Scientist: A proline stands out in this site on the carrier domain of mitochondrial acyl carrier protein from Neurospora crassa, its ring lying between two loops of our antibody Fv.

The target sequence is: DEVFSRIAQVLSGFDKVNDPKNITETAHFANDLGLDSLDTVEVVMAIEEEFSIEIPDKDADQIHSVDKAVEYILSQP

The starting heavy and light chains are: VH: QVQLVQSGAEVKKPGASVKVSCKAFGYNFDRATIHWVRQAPGQGLEWVGWIIIVIDDIRYAQKFQGRVTMTRDTSISTAYMELSRLRSDDTAVYYCARYFFTRRRIEVSWGQGTMVTVSS VL: DIQMTQSPSSVSASVGDRVTIACQASQYIVSRLNWYQQRPGKAPQLLIYKASSLASGVPSRFSGSGSGTDFTLTINSLQPEDFATYYCQQDYSLPYTFGGGTKLEIK

The two are predicted to dock like this:
């Protein structure tokens, strides 16, 4: 899945991720990757940049995990 | 400081295989996607593929499918690219490159390149 | 695969000149276009990502513009260290592809 692969690429390079080995298809940003709320905003912004999209704040607030990010990206035209 | 050190130049005969190594220093190796890019003498750059180290996710450009194998050994922070059934037009410098995100920018670090010469 | 076409293939210029290099993608890539500089005998180095964002440590005389299919790298007030080959590269979809390069030579 190219979307997951590109999100994993972003996360693996993000220095606030506690341990890159925790990156899975369902990893929760806070619970599994150890990201605080500011870090989660930074991750969502990095995902926006990777896919060249703009994620409205209301949608960004619902993206707390890798699978939710993948789901959002796949729902875009 | 991030550094990628590649194995030395290789001279091979047609039909042989070559395996190029790329050893990473200065960061957690699992925090990398390693790209492989080659450049024939006097020619431009050509993307060979990538390996996302932590999840072992590997993608190859179509023209190399079936002849290239990318692997990694996380215990020694080393990525490898093996190209088989070599022919003269595989003569090139082979680079590894690491992409990583920071909050404010994308950074790319390149290995020094490995010259692979395929000749009779 | 997305084809990247650069023009010109080479350009001669003098120190202090303004140089513009074009890159065209065979299909819409939004702004997923990177520029690399390669000095002779050296590995490439990232100059510009996402069409217009300067990579770390890149002088402000470099700028990128464009979106969609047509992109431009501009070098203002050319310096001696800028004589190199420049490549565009798309990262919109796999496989990533490079333009054929533009060699910038001193006049």
């Amino acid at each position: 899945d190219e979307v997951f692969s590109r999100i994993a690429q972003v996360l693996s390079g993000f220095d606030k991720v506690n341990d890159p080995k925790n990156i899975t298809e369902t990893a929760h940003f806070a619970n599994d990757l150890g990201l605080d709320s500011l870090d989660t905003v930074e991750v969502v912004m990095a995902i926006e940049e990777e896919f060249s999209i703009e994620i409205p704040d209301k949608d960004a607030d619902q993206i707390h995990s890798v699978d939710k990010a993948v789901e959002y990206i796949l729902s875009q035209p | 400081q991030v550094q990628l050190v590649q194995s030395g130049a290789e001279v091979k005969k047609p039909g042989a295989s070559v395996k190029v190594s790329c050893k990473a220093f200065g960061y957690n190796f699992d925090r990398a996607t390693i790209h492989w890019v080659r450049q024939a003498p006097g020619q431009g750059l050509e993307w060979v593929g990538w390996i996302i180290i932590v999840i072992d996710d590997i993608r190859y450009a179509q023209k190399f499918q079936g002849r290239v194998t990318m692997t990694r050994d996380t215990s020694i922070s080393t990525a490898y690219m093996e190209l088989s059934r070599l022919r003269s037009d595989d003569t090139a410098v082979y680079y590894c490159a690491r992409y990583f995100f920071t909050r404010r920018r994308i950074e790319v670090s390149w290995g020094q390149g490995t010259m692979v010469t395929v000749s009779s | 695969d997305i084809q990247m076409t650069q023009s010109p293939s080479s350009v001669s210029a003098s120190v202090g000149d303004r140089v513009t290099i074009a890159c065209q993608a065979s299909q819409y890539i939004v702004s997923r276009l990177n520029w690399y500089q390669q000095r002779p005998g050296k590995a490439p180095q990232l100059l510009i990502y996402k069409a217009s964002s300067l990579a770390s440590g890149v002088p402000s005389r470099f700028s990128g513009s464009g979106s969609g299919t047509d992109f431009t790298l501009t070098i203002n007030s050319l310096q001696p260290e800028d004589f190199a080959t420049y490549y565009c590269q798309q990262d919109y979809s796999l496989p990533y592809t490079f333009g054929g390069g533009t060699k910038l030579e001193i006049k």

Colleague: That proline is target P20, numbering each chain sequentially rather than by an antibody scheme. Every structure and binding effect here is computed, not measured. Each trial is compared with the reference, the best design so far.

Scientist: What does light Y92P, in CDR-L3, do?

Colleague: Predicted affinity is about the same, so the starting design remains the reference. Light Y92 hydrogen-bonds to target R6 through its backbone, and proline keeps that bond, which may be why the aromatic ring is dispensable.

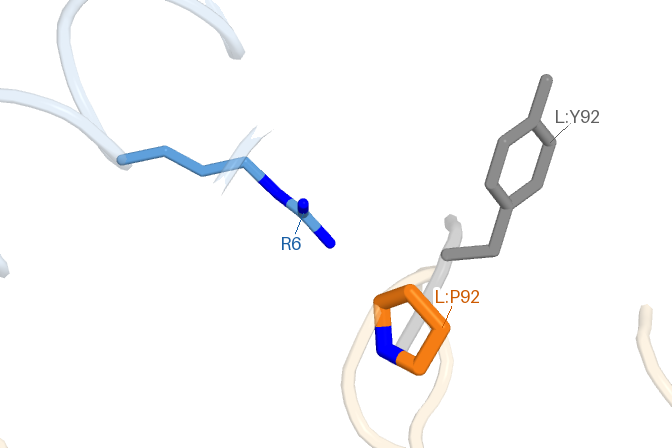
Light Y92P beside target R6, with the old side chain in gray, the new one in orange and the target in blue. Each close-up shows one of several predicted models, with close polar atoms joined by dashes; the text goes by what most predictions agree on, which may be fewer bonds.

Scientist: And heavy D30T, in CDR-H1?

Colleague: It is expected to hurt and is dropped. The aspartate rests against target P20 and forms a salt bridge with target K21, despite the like charge of target D19 nearby. With threonine, the complex cannot be placed reliably, so blaming the missing charge is only an inference.

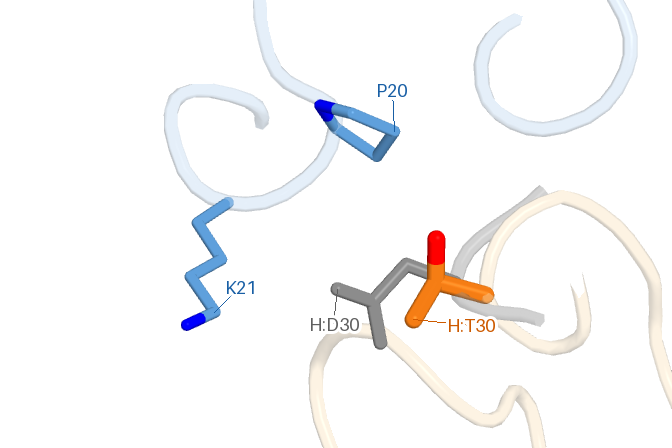
Heavy D30T with target P20 and K21.

Scientist: How does heavy V54S, in CDR-H2, fare?

Colleague: It ranks higher and becomes the reference. Valine lies against target P20 and K21, while serine keeps only P20 in this model. Nearby, heavy W50 gains contact with target S5 and heavy I52 with target A8, although heavy R103 loses its salt bridge to target D39. A smaller, polar residue may let the loop settle against the helix.

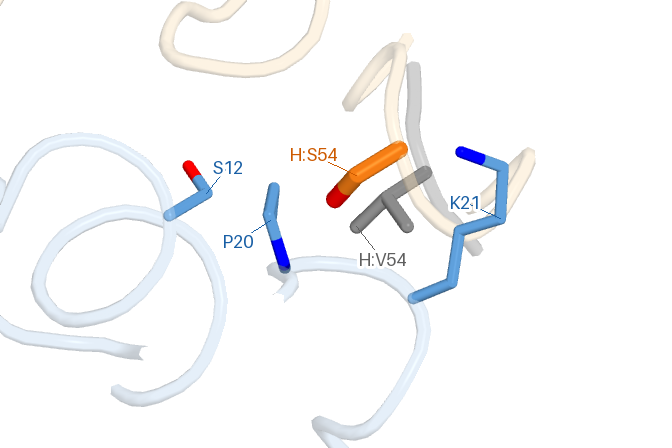
Heavy V54S with target S12, P20 and K21.

Scientist: What about heavy A32G, in CDR-H1?

Colleague: Predicted affinity increases, and the mutation is carried forward. Alanine only grazes target S12, whereas glycine makes a backbone-to-backbone hydrogen bond with it. Removing the methyl group plausibly lets the main chains approach, outweighing a lost salt bridge between heavy R103 and target E42.

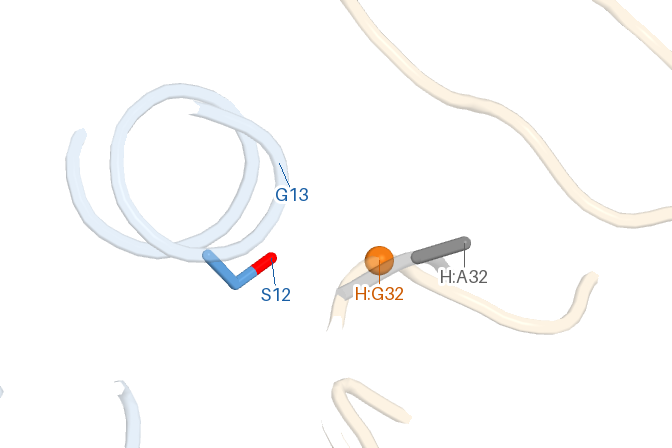
Heavy A32G with target S12 and G13.

Scientist: In CDR-H3, what comes of heavy F100L?

Colleague: It is computed to be favorable and joins the reference. Both side chains cover target G13, where the lack of a side chain exposes the helix surface. Heavy F101 leaves target V10, but heavy R103 gains contact with target A46 and a salt bridge to target E49. Leucine may cover the glycine while letting the rest of the loop sit better.

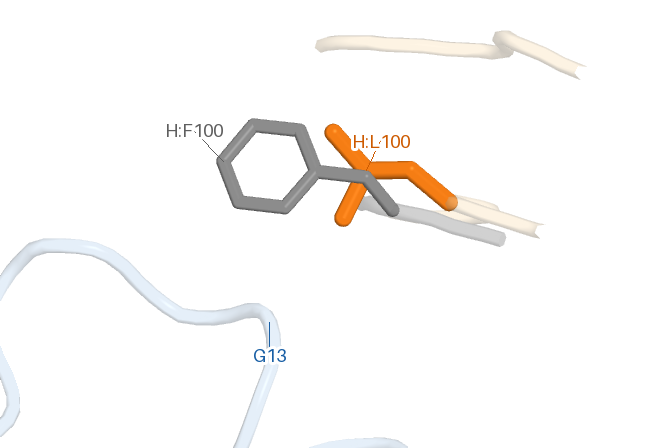
Heavy F100L with target G13.

Scientist: And heavy D57N, in CDR-H2?

Colleague: Predicted affinity decreases sharply, so aspartate stays. It sits against target S5 and hydrogen-bonds to it. Asparagine is similar in size but neutral, and generally a weaker acceptor. That could matter, but the mutant's modelled position is too uncertain to confirm it.

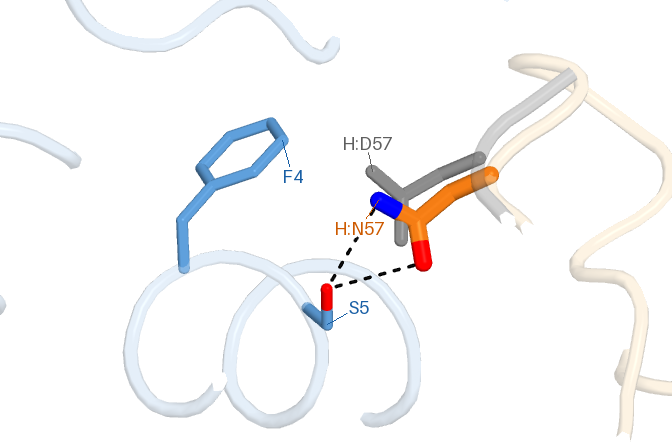
Heavy D57N with target F4 and S5.

Scientist: What happens with heavy R31N, in CDR-H1?

Colleague: The mutant is a poorer predicted binder and is set aside. Arginine hydrogen-bonds to the backbone of target F14 and V17, both in a loop, and leans on target D15 and P20. Asparagine merely brushes target S12 and P20, probably because it is too short to reach that backbone.

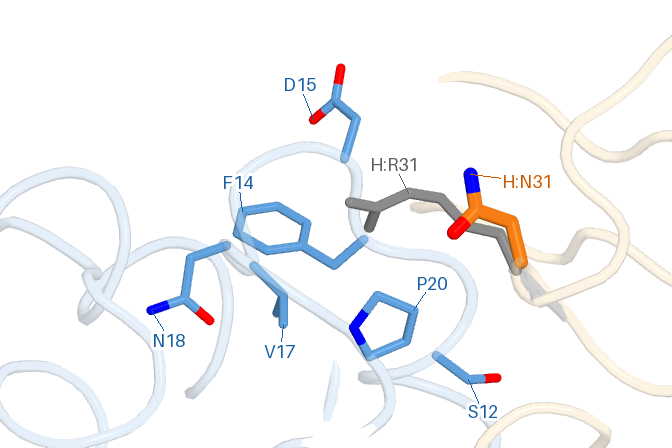
Heavy R31N with target S12, F14, D15, V17, N18 and P20.

Scientist: How about heavy S54L, in CDR-H2?

Colleague: It ranks far lower, and serine is retained. In the current reference, serine touches target P20 and K21 and hydrogen-bonds to the P20 backbone. Leucine's side chain cannot make that bond and may be too bulky, though there is no dependable structure to show it.

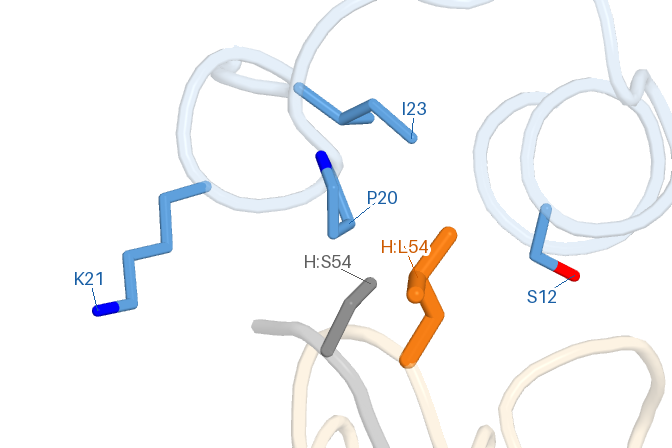
Heavy S54L with target S12, P20, K21 and I23.

Scientist: What does light S93T do in CDR-L3?

Colleague: It ranks about level, leaving the reference as it is. Either residue only skims target E2 and R6, so the added methyl group seems to have little to engage or disturb.

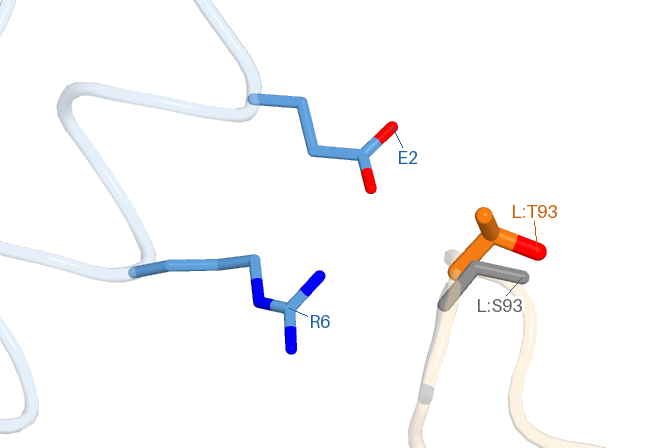
Light S93T with target E2 and R6.

Scientist: And heavy I55F, in CDR-H2?

Colleague: That is computed to be strongly unfavorable and is not kept. Isoleucine nestles against target F4, K21 and I23; phenylalanine keeps F4 and I23 but trades K21 for T24. Heavy S54 loses its hydrogen bond to target P20, and heavy I52 loses target S5. The ring appears to displace its neighbours, and a new salt bridge from heavy R104 to target E49 does not compensate.

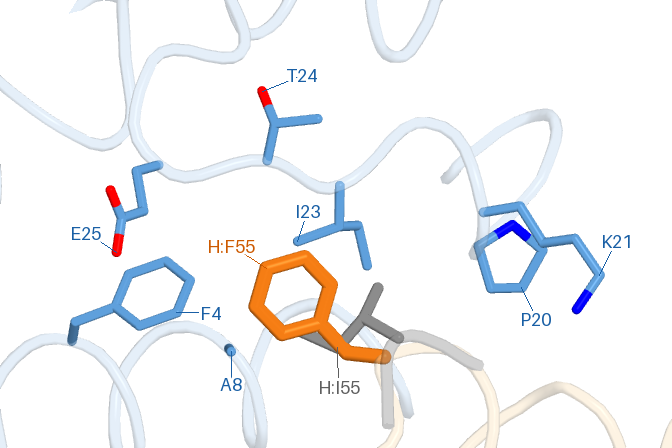
Heavy I55F with target residues including F4, K21, I23 and T24.

Scientist: Where does heavy W50Q, at the start of CDR-H2, rank?

Colleague: Lower, so tryptophan remains. Its broad ring spans target S5, R6 and Q9 along the helix, while glutamine hardly reaches Q9. Heavy T33 picks up a hydrogen bond to target Q9, but that apparently cannot replace the lost surface.

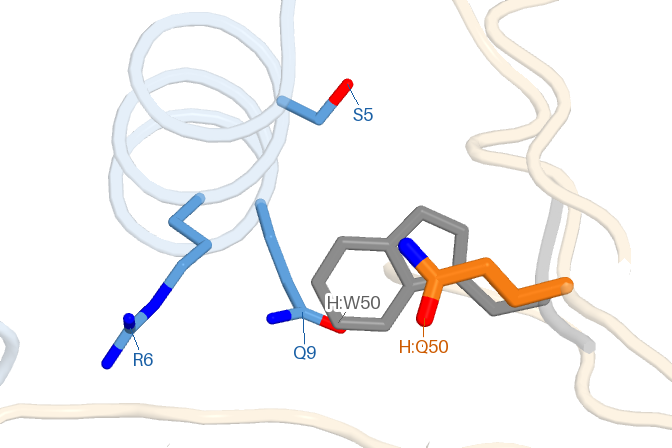
Heavy W50Q with target S5, R6 and Q9.

Scientist: What about heavy S54F, in the same loop?

Colleague: It is a much poorer predicted binder and is discarded. Phenylalanine reaches target A8, S12, P20 and I23, but gives up serine's hydrogen bond. Heavy G32 also loses its backbone bond to target S12, and heavy W50 comes away from target S5 and R6. Together with valine and leucine, this suggests that hydrophobic bulk here costs more than it brings.

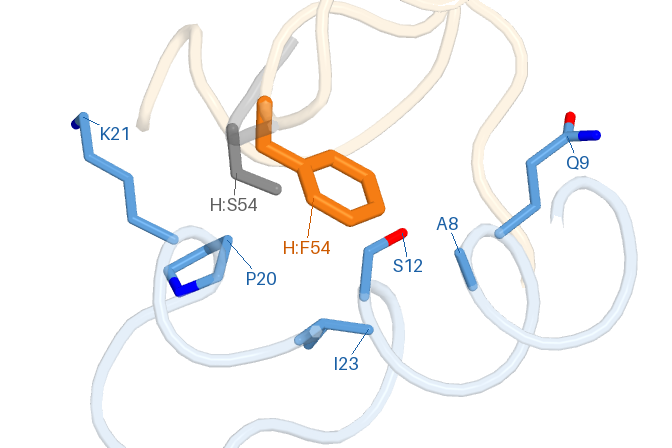
Heavy S54F with target A8, Q9, S12, P20, K21 and I23.

Scientist: And heavy I52F, also in CDR-H2?

Colleague: It is expected to hurt greatly, so the reference stands. Isoleucine fits against target S5, A8 and Q9 on one face of the helix. A rigid ring may not have room there, but the mutant yields no trustworthy arrangement to inspect.

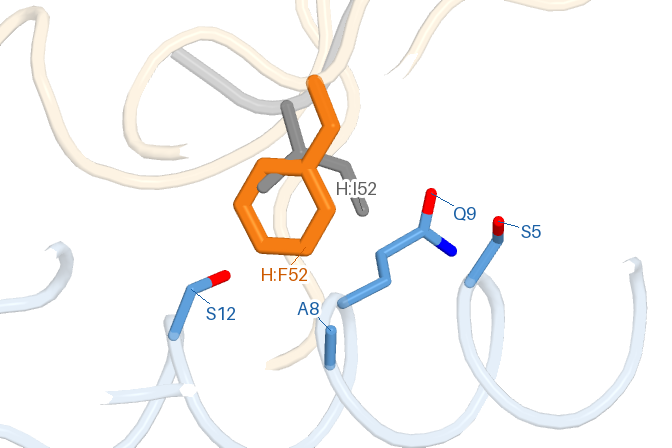
Heavy I52F with target S5, A8, Q9 and S12.

Scientist: How does heavy W50F, in that loop, compare?

Colleague: Predicted affinity decreases, and tryptophan is kept. Phenylalanine holds target S5 and Q9 but misses R6. Farther off, heavy R103 loses target M45, A46 and its salt bridge to E49. As with glutamine, the smaller side chain seems to cover too little of the helix, even though this one is aromatic.

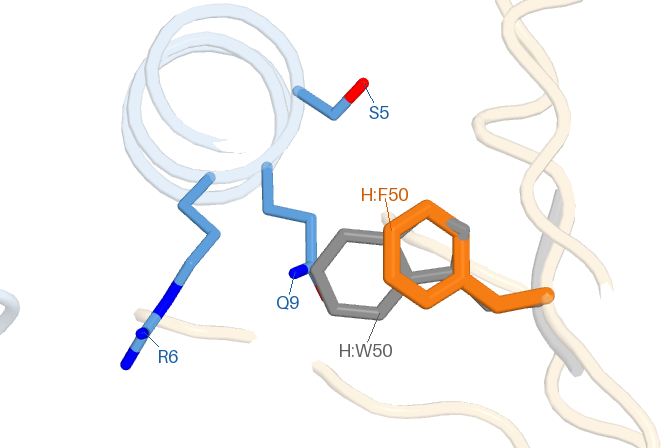
Heavy W50F with target S5, R6 and Q9.

Scientist: What is the effect of heavy G32D, in CDR-H1?

Colleague: It is computed to be unfavorable, so glycine stays. Aspartate loses the backbone bond to target S12 and finds no lasting contact of its own. Heavy S54 also loses its bond to target P20, and heavy L100 leaves target G13. Like alanine, it suggests that a side chain here obstructs close approach.

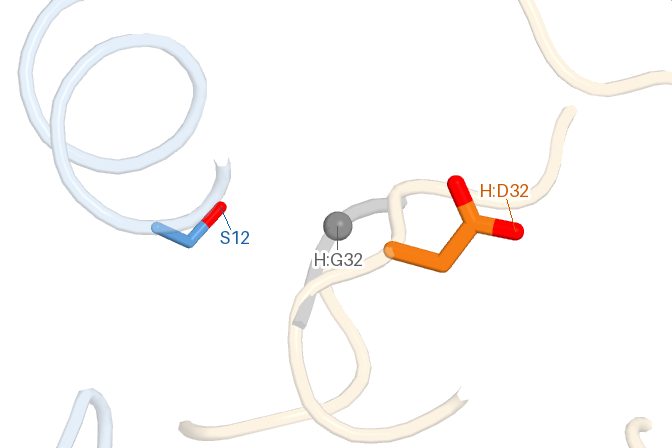
Heavy G32D with target S12.

Scientist: Which design is best overall?

Colleague: The one carrying heavy V54S, A32G and F100L, with the light chain unchanged. It ranks far higher than the start, and its interface is predicted with confidence.

Its sequences are: VH: QVQLVQSGAEVKKPGASVKVSCKAFGYNFDRGTIHWVRQAPGQGLEWVGWIIISIDDIRYAQKFQGRVTMTRDTSISTAYMELSRLRSDDTAVYYCARYLFTRRRIEVSWGQGTMVTVSS VL: DIQMTQSPSSVSASVGDRVTIACQASQYIVSRLNWYQQRPGKAPQLLIYKASSLASGVPSRFSGSGSGTDFTLTINSLQPEDFATYYCQQDYSLPYTFGGGTKLEIK

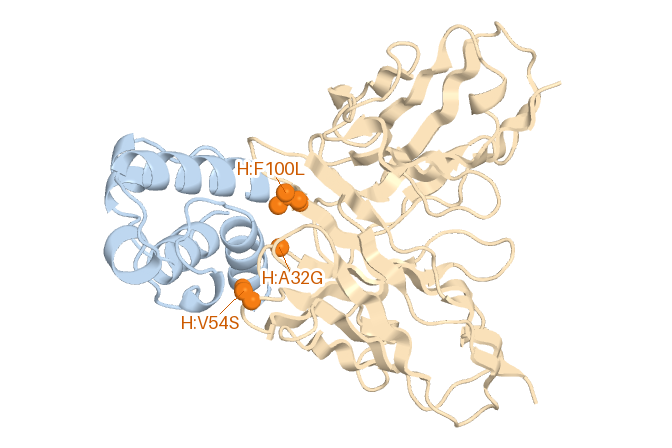
The final complex, with the target in pale blue, the binder in pale orange and the side chains that differ from the start as orange spheres.

Scientist: So what does this target want from a binder?

Colleague: The predictions favor a close fit along the target's first helix and around its P20. That means glycine at heavy 32 and a small hydrogen-bonding serine at heavy 54, both meeting target backbone. Around them, they favor a broad tryptophan at heavy 50 and aliphatic side chains at heavy 52, 55 and 100. Aspartates at heavy 30 and 57 suit target K21 and S5, and a long arginine at heavy 31 reaches the target's loop backbone.

In the final model, heavy R103 and R104 and light R32 also meet the acidic patch of target E42, E49 and E50, though no trial tests them directly. Light 92 and 93 tolerate the mutations tried. The predictions argue against phenylalanine at heavy 52, 54 or 55, leucine at heavy 54, a side chain at heavy 32, shrinking heavy 31 or 50, and neutralizing either aspartate.